# Nanobody changes against an Inhibitor of growth protein domain

The target is the Inhibitor of growth protein N-terminal histone-binding domain-containing protein from Meloidogyne.

Target sequence: MASDLYEKCLKNARPVQQKMDSNMLSIRHLDVKYKLKEQEAKKKITKLVCSWNKLNRQEQRRNYEEIEECFAQARSFCDKKISIASETYELVDSFIQKLDSDTSKFNTILAQKQQQQFNEIEEKGKKQTPSTSRNVFKK

Starting nanobody, numbered sequentially along the chain: QVQLVESGGGLVQPGGRLRLSCAASGFTFSISIFQWYRQSPGTERELVAAIFVVDGDTDYGDSVKGRFTISRDNAKTTVYLEMNSLKPEDTATYYCSAETLYGTYWGRGTQVTVSS

All structures here, and all verdicts on whether a change strengthens, weakens or preserves binding, are computed rather than measured.

## CDR2 and the surface around the target's His29

Round 1 makes the change F52Y in the starting design, which serves as the baseline. The nanobody's Phe52, in CDR2, rests against the target's Leu25 and His29. Predicted binding is unchanged. Tyr52 keeps His29 and trades Leu25 for Val32. The nanobody's Asp59 reaches the target's Leu36 but loses its hydrogen bond to His29, while the binder's Ala50 and Asp57 lose their contacts. The added hydroxyl seems to rearrange the patch without net benefit, so Phe52 stays.

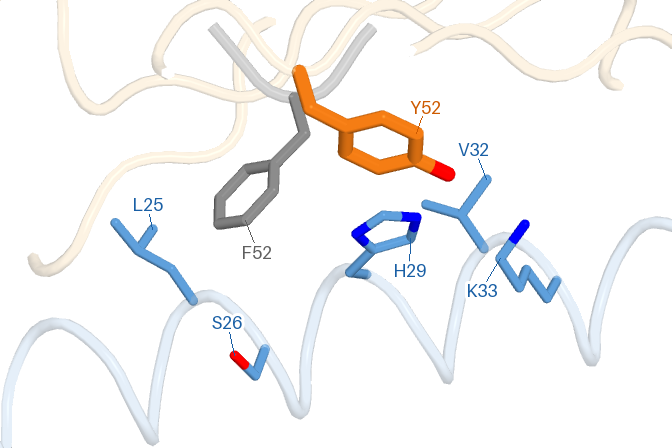
F52Y near the target's Leu25, His29 and Val32, with the old side chain in gray, the new one in orange and target residues in blue. In every panel, a dashed line is a polar contact in that particular model; the text counts only contacts that most of the models share.

Round 2 replaces the same ring, which spans the target's Leu25 and His29, with a branched aliphatic side chain: F52I. Predicted binding again holds level. Ile52 touches only His29. In CDR3, Thr100 gains a backbone hydrogen bond to the target's Arg28, and Leu101 leaves the target's Leu25. The baseline stands, though position 52 apparently does not require an aromatic ring.

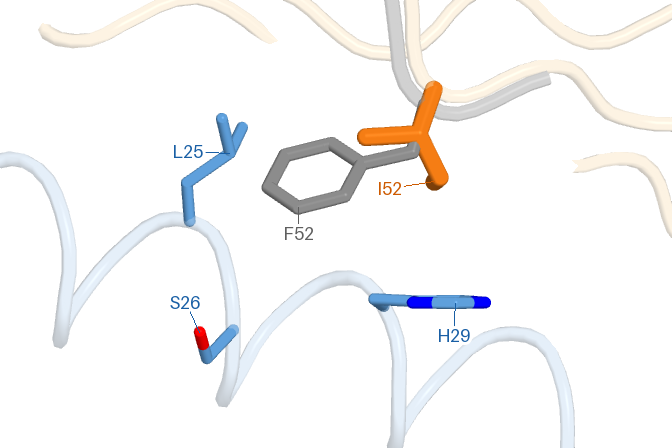
F52I beside the target's Leu25, Ser26 and His29.

Round 3 tries D59F. Asp59, also in CDR2, hydrogen-bonds to the target's His29 and lies against Lys33, with which it forms a salt bridge. The variant is predicted to bind far more weakly. Phe59 contacts His29, Val32 and Lys33 but makes neither polar bond, and the nanobody's Ala50 loses the target's Val32. A nonpolar ring is probably a poor substitute for a carboxylate beside a positively charged lysine.

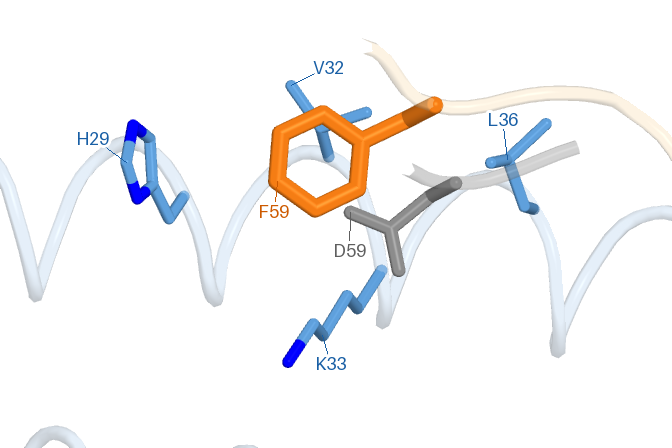
D59F among the target's His29, Val32, Lys33 and Leu36.

In round 4, D59I puts a smaller hydrophobic residue in place of the aspartate that bonds to the target's His29 and Lys33. Predicted binding is reduced, though less severely. Ile59 sits against the target's Val32, Lys33 and Leu36. The nanobody's Glu46 and Phe52 add contacts, while its Leu101 loses two. The new packing does not seem to repay the lost polar bonds, and Asp59 remains.

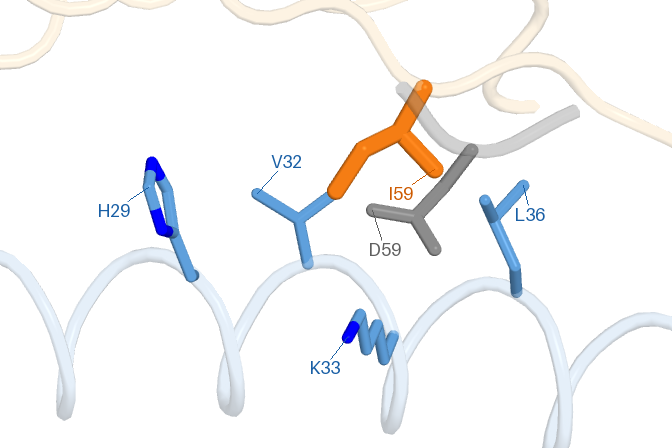
D59I with the target's His29, Val32, Lys33 and Leu36.

## CDR3 and CDR2 around the target's Leu25

Round 5 introduces L101N in CDR3, where Leu101 covers the target's Asp21, Met24 and Leu25. There is no appreciable shift in predicted binding. Asn101 turns to the target's Arg28, touching it and hydrogen-bonding through both side chain and backbone, and the neighbouring Thr100 adds another backbone bond to that arginine. Polar contacts may be replacing the hydrophobic ones, or this position may simply matter little. The change is not kept.

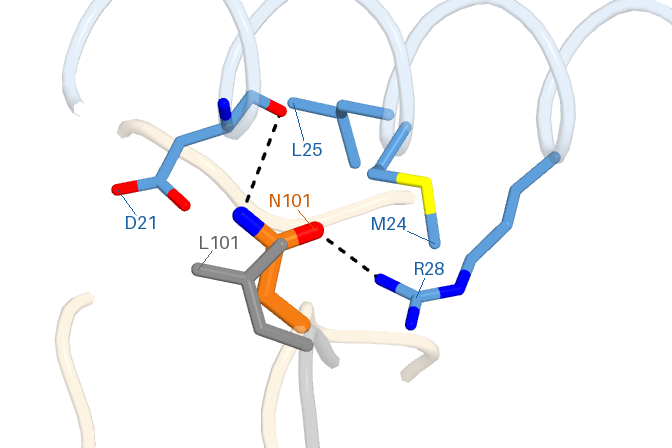
L101N near the target's Asp21, Met24, Leu25 and Arg28.

Round 6, L101G, removes altogether the side chain that meets the target's Asp21, Met24 and Leu25. Predicted binding is unchanged, and so is the baseline. Gly101 has no lasting contact, while the nanobody's Phe52 picks up the target's Arg28 and Val32, and its Val54 picks up Leu25. Leu101 therefore looks dispensable. The binder's Asp59 also loses its hydrogen bond to His29 and its packing against Lys33, which suggests that the surviving salt bridge is its more important interaction.

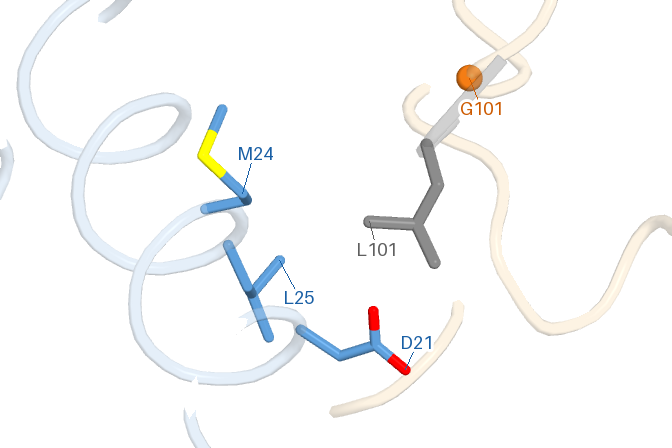
L101G beside the target's Asp21, Met24 and Leu25.

Round 7 applies F52L to the CDR2 phenylalanine lying against the target's Leu25 and His29. Predicted binding is improved, and this variant becomes the baseline. Leu52 touches the same two residues, and the only other difference is that the nanobody's Leu101 loses the target's Leu25. These contacts do not explain the gain. Leucine may fit the helix surface better than a rigid ring or an isoleucine, which branches closer to the backbone.

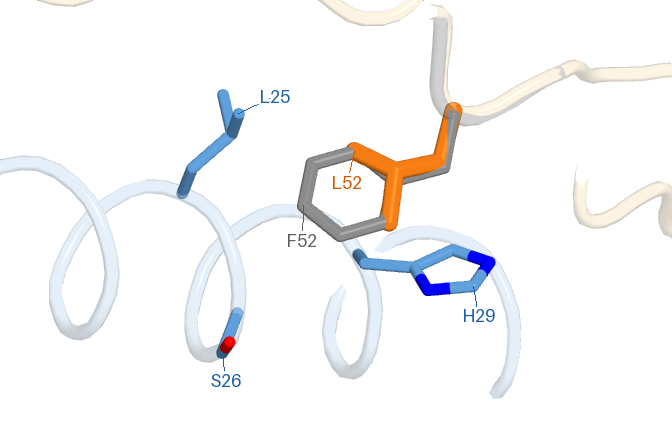
F52L against the target's Leu25, Ser26 and His29.

## CDR3 beside the target's Arg28 and Asp21

Round 8 adds E99L to the Leu52 baseline. Glu99, in CDR3, only grazes the target's Arg28 and Lys35. Predicted binding is much weaker, and the change is dropped. The variant cannot be placed on the target with confidence, so there are no new contacts to interpret. Losing a negative charge near two basic residues could contribute, but such faint original contacts do not account for so large an effect.

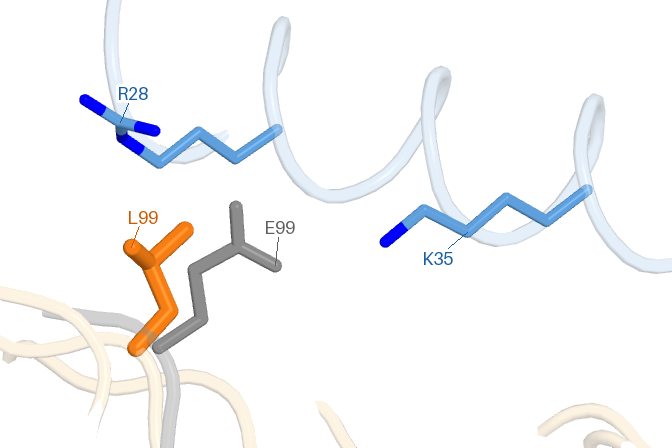
E99L near the target's Arg28 and Lys35, with the variant laid onto the baseline's pose.

Round 9 tests L101P. In the current baseline, the nanobody's Leu101 leans only on the target's Asp21. The variant is predicted to bind about as tightly as before and is not adopted. Pro101 touches Asp21 and Leu25, and the framework's Leu47 gains the target's Val32. Since proline restricts the backbone and glycine frees it, this part of the loop appears quite permissive.

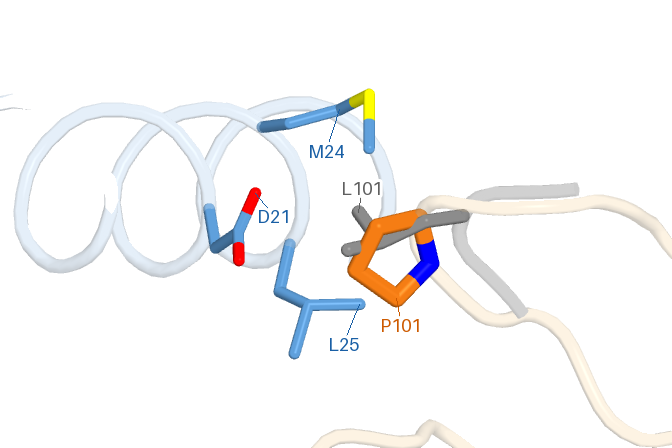
L101P by the target's Asp21, Met24 and Leu25.

Round 10 repeats L101N, now with Leu52 present and with Leu101 resting on the target's Asp21. Predicted binding stays where it was, and the baseline keeps its leucine. This time Asn101 merely brushes Asp21, without the bonds to Arg28 seen in round 5. The same outcome with different contacts suggests that those hydrogen bonds contributed little.

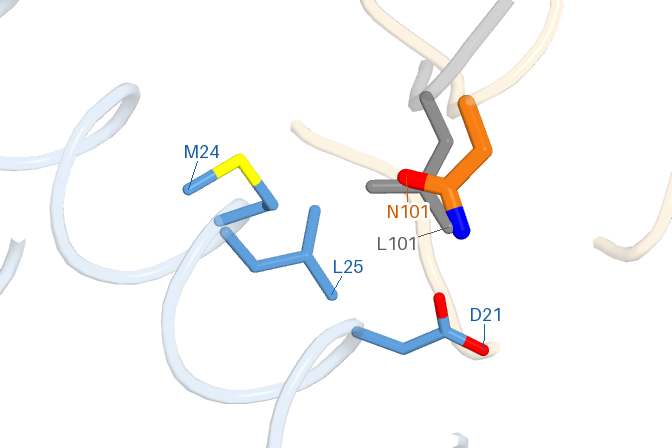
L101N in the Leu52 design, near the target's Asp21, Met24 and Leu25.

In round 11, E99D shortens the acidic side chain that skims the target's Arg28 and Lys35. Predicted binding is unchanged. Asp99 is just as marginal, lying at the edge of contact with the target's Leu25 and Arg28. Keeping the charge without forming a salt bridge probably leaves little to gain or lose, and Glu99 stays.

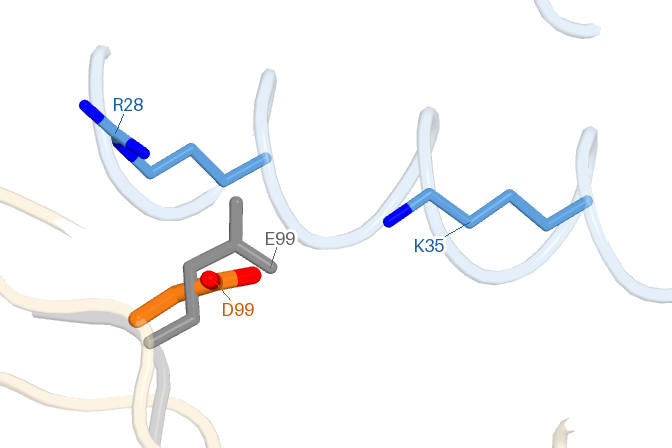
E99D with the target's Arg28 and Lys35.

Round 12 replaces that glutamate, still loosely placed near the target's Arg28 and Lys35, with an aromatic residue: E99Y. Predicted binding is neither stronger nor weaker, so the baseline stands. Tyr99 lies against Arg28 and Val32, while the framework's Tyr37 and Leu47 add packing against the target's Lys35 and Val32, respectively. An uncharged residue is tolerated here, so lost charge alone is an unlikely explanation for round 8.

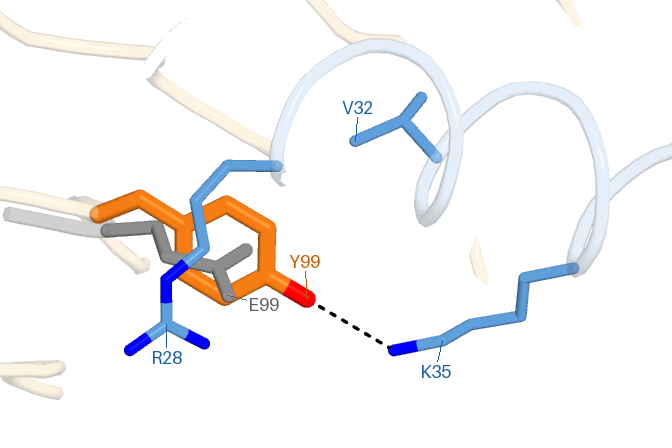
E99Y among the target's Arg28, Val32 and Lys35.

## CDR1 and CDR2 along the target's helical face

Round 13 makes S32L in CDR1, where Ser32 hardly reaches the target's Leu25. The change leaves predicted binding level and is set aside. Leu32 gets no firmer hold on Leu25. The nanobody's Val54 gains that contact, while its Ile33, Asp59 and Leu101 each lose one. Position 32 seems poorly placed to bury a larger side chain against the target.

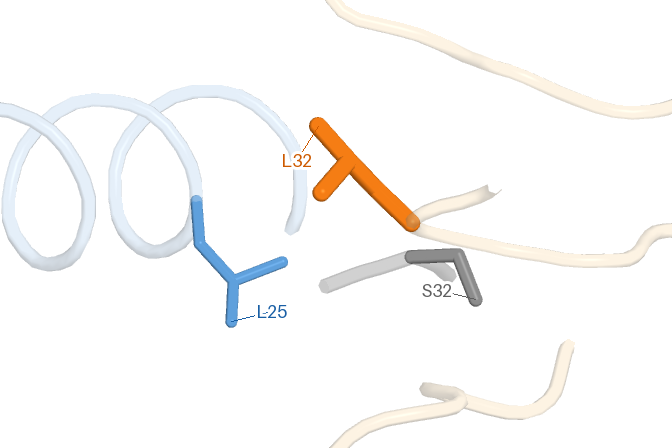
S32L near the target's Leu25.

Round 14, D59W, places the largest aromatic side chain where the nanobody's Asp59 bonds to the target's His29 and Lys33. Predicted binding is sharply reduced, and no reliable pose emerges. All three hydrophobic replacements remove the salt bridge, and the two aromatic ones fare worst. That pattern suggests a need for the charge, compounded by limited room. Asp59 is retained.

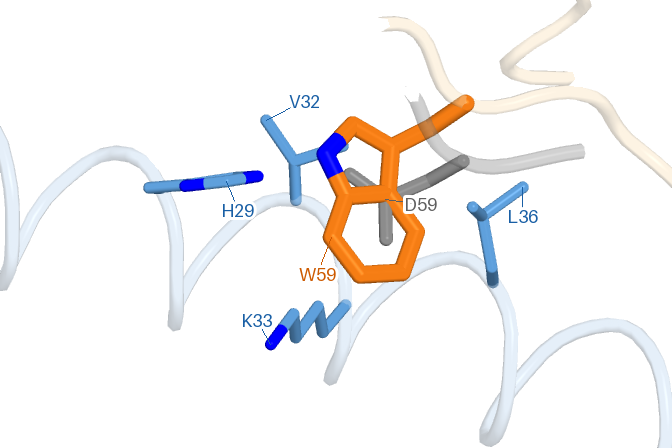
D59W beside the target's His29, Val32, Lys33 and Leu36.

Round 15 tries I33F. In the baseline, Ile33 of CDR1 nestles against the target's Leu25, Arg28 and His29. The variant is predicted to bind much more weakly and is discarded. Phe33 keeps Arg28 and His29 and exchanges Leu25 for Val32, a modest shift that does not by itself explain the drop. A plausible reading is that this central site suits a compact side chain and accommodates a ring poorly.

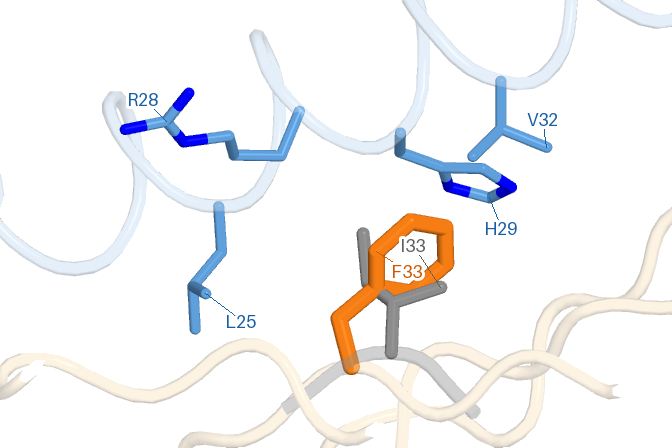
I33F against the target's Leu25, Arg28, His29 and Val32.

Round 16 introduces I31K, also in CDR1. In the current baseline, Ile31 makes only glancing contact with the target's Leu25. Predicted binding is stronger, and Lys31 joins Leu52 in the baseline. The lysine forms a salt bridge with the target's Asp21, and the nanobody's Leu101 regains Leu25. The gain likely comes from exchanging an underused hydrophobic residue for a long, positive one that can reach an acid at the edge of the site.

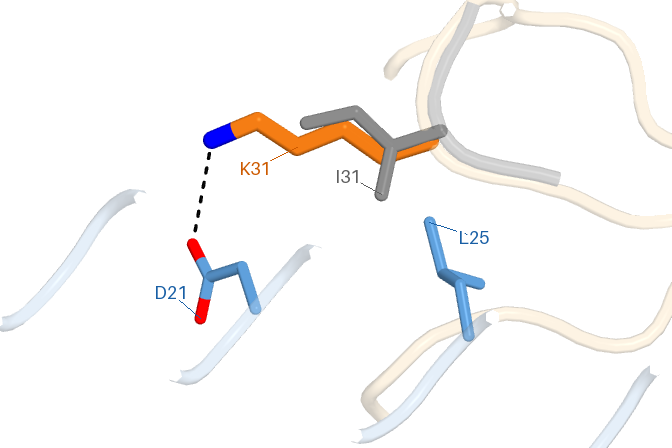
I31K with the target's Asp21 and Leu25.

## CDR3 and CDR1 near the target's Arg28

Round 17 applies E99L to the baseline carrying Lys31 and Leu52, in which Glu99 scarcely touches the target's Arg28. Predicted binding is unchanged, and the change is not carried forward. Leu99 settles against Arg28, while the nanobody's Gln35 and Asp59 lose the target's Val32. The two baselines used for E99L differ only at position 31, so Lys31 may steady the pose enough to tolerate a change that was costly in round 8.

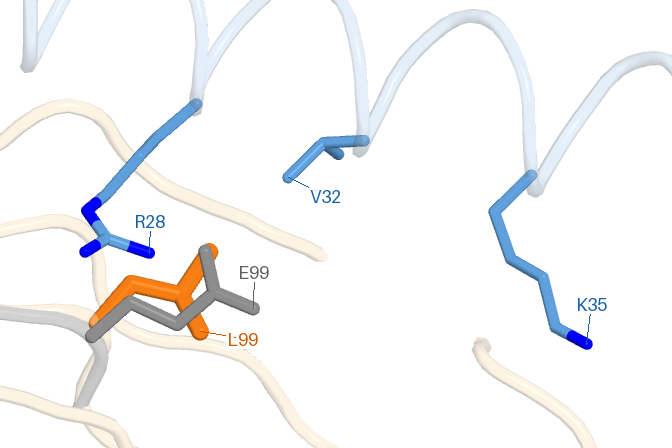
E99L in the Lys31 design, near the target's Arg28, Val32 and Lys35.

Round 18 makes F34I at a CDR1 position with no persistent target contact. Predicted binding remains about the same, so Phe34 stays. Ile34 does not engage the target either, consistent with a side chain that usually points into the nanobody's core. Elsewhere, the binder's Glu99 gains a salt bridge with the target's Arg28, its Gln35 loses Val32, and its Asp62 moves away from the like-charged Glu40. These indirect shifts yield no net advantage.

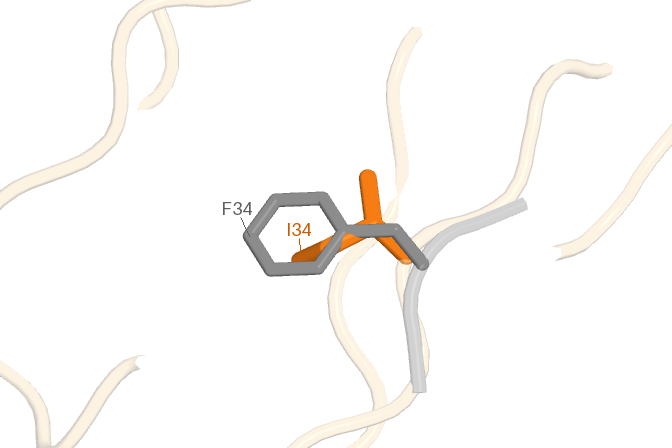
F34I, with no target residue close enough to be drawn.

## What this target wants from a binder

The best design overall is the round 16 baseline, carrying I31K and F52L. It is predicted to bind more tightly than the starting nanobody, with moderate confidence in the modelled interface.

Final sequence: QVQLVESGGGLVQPGGRLRLSCAASGFTFSKSIFQWYRQSPGTERELVAAILVVDGDTDYGDSVKGRFTISRDNAKTTVYLEMNSLKPEDTATYYCSAETLYGTYWGRGTQVTVSS

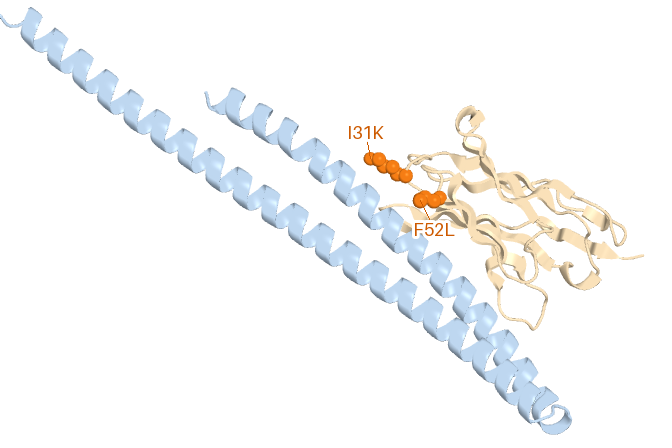
The whole final complex, with the target in pale blue, the nanobody in pale orange and the side chains that differ from the start as orange spheres.

The predictions favor compact hydrophobic residues at the centre of the target's helical site, flanked by complementary charges. In the centre, the nanobody's Ile33 meets the target's Arg28 and His29, and its Leu52 meets His29. Leucine is the best of the residues tried at position 52. On the flanks, the binder benefits from a lysine at 31 facing the target's Asp21 and an aspartate at 59 facing Lys33.

Other modelled contacts are never changed directly, so their individual value is unknown. The nanobody's Gln35 and Ala50 touch the target's Val32. In the framework, Tyr37 hydrogen-bonds to the target's Lys35, Leu47 lies against Lys35 and Leu36 with a backbone bond to Gln39, and Glu46 and Asp62 pair with Lys43, although Asp62 also sits near the target's negative Glu40.

The predictions argue against hydrophobic residues at binder position 59, especially aromatic ones, and against phenylalanine at 33. Leucine at 99 is risky without Lys31 and brings nothing with it. Position 101 accepts very different side chains without predicted gain, and the changes tried at 32 and 34 are neutral. Against this target, the predictions favor good fit and well-placed charge over simply adding contacts.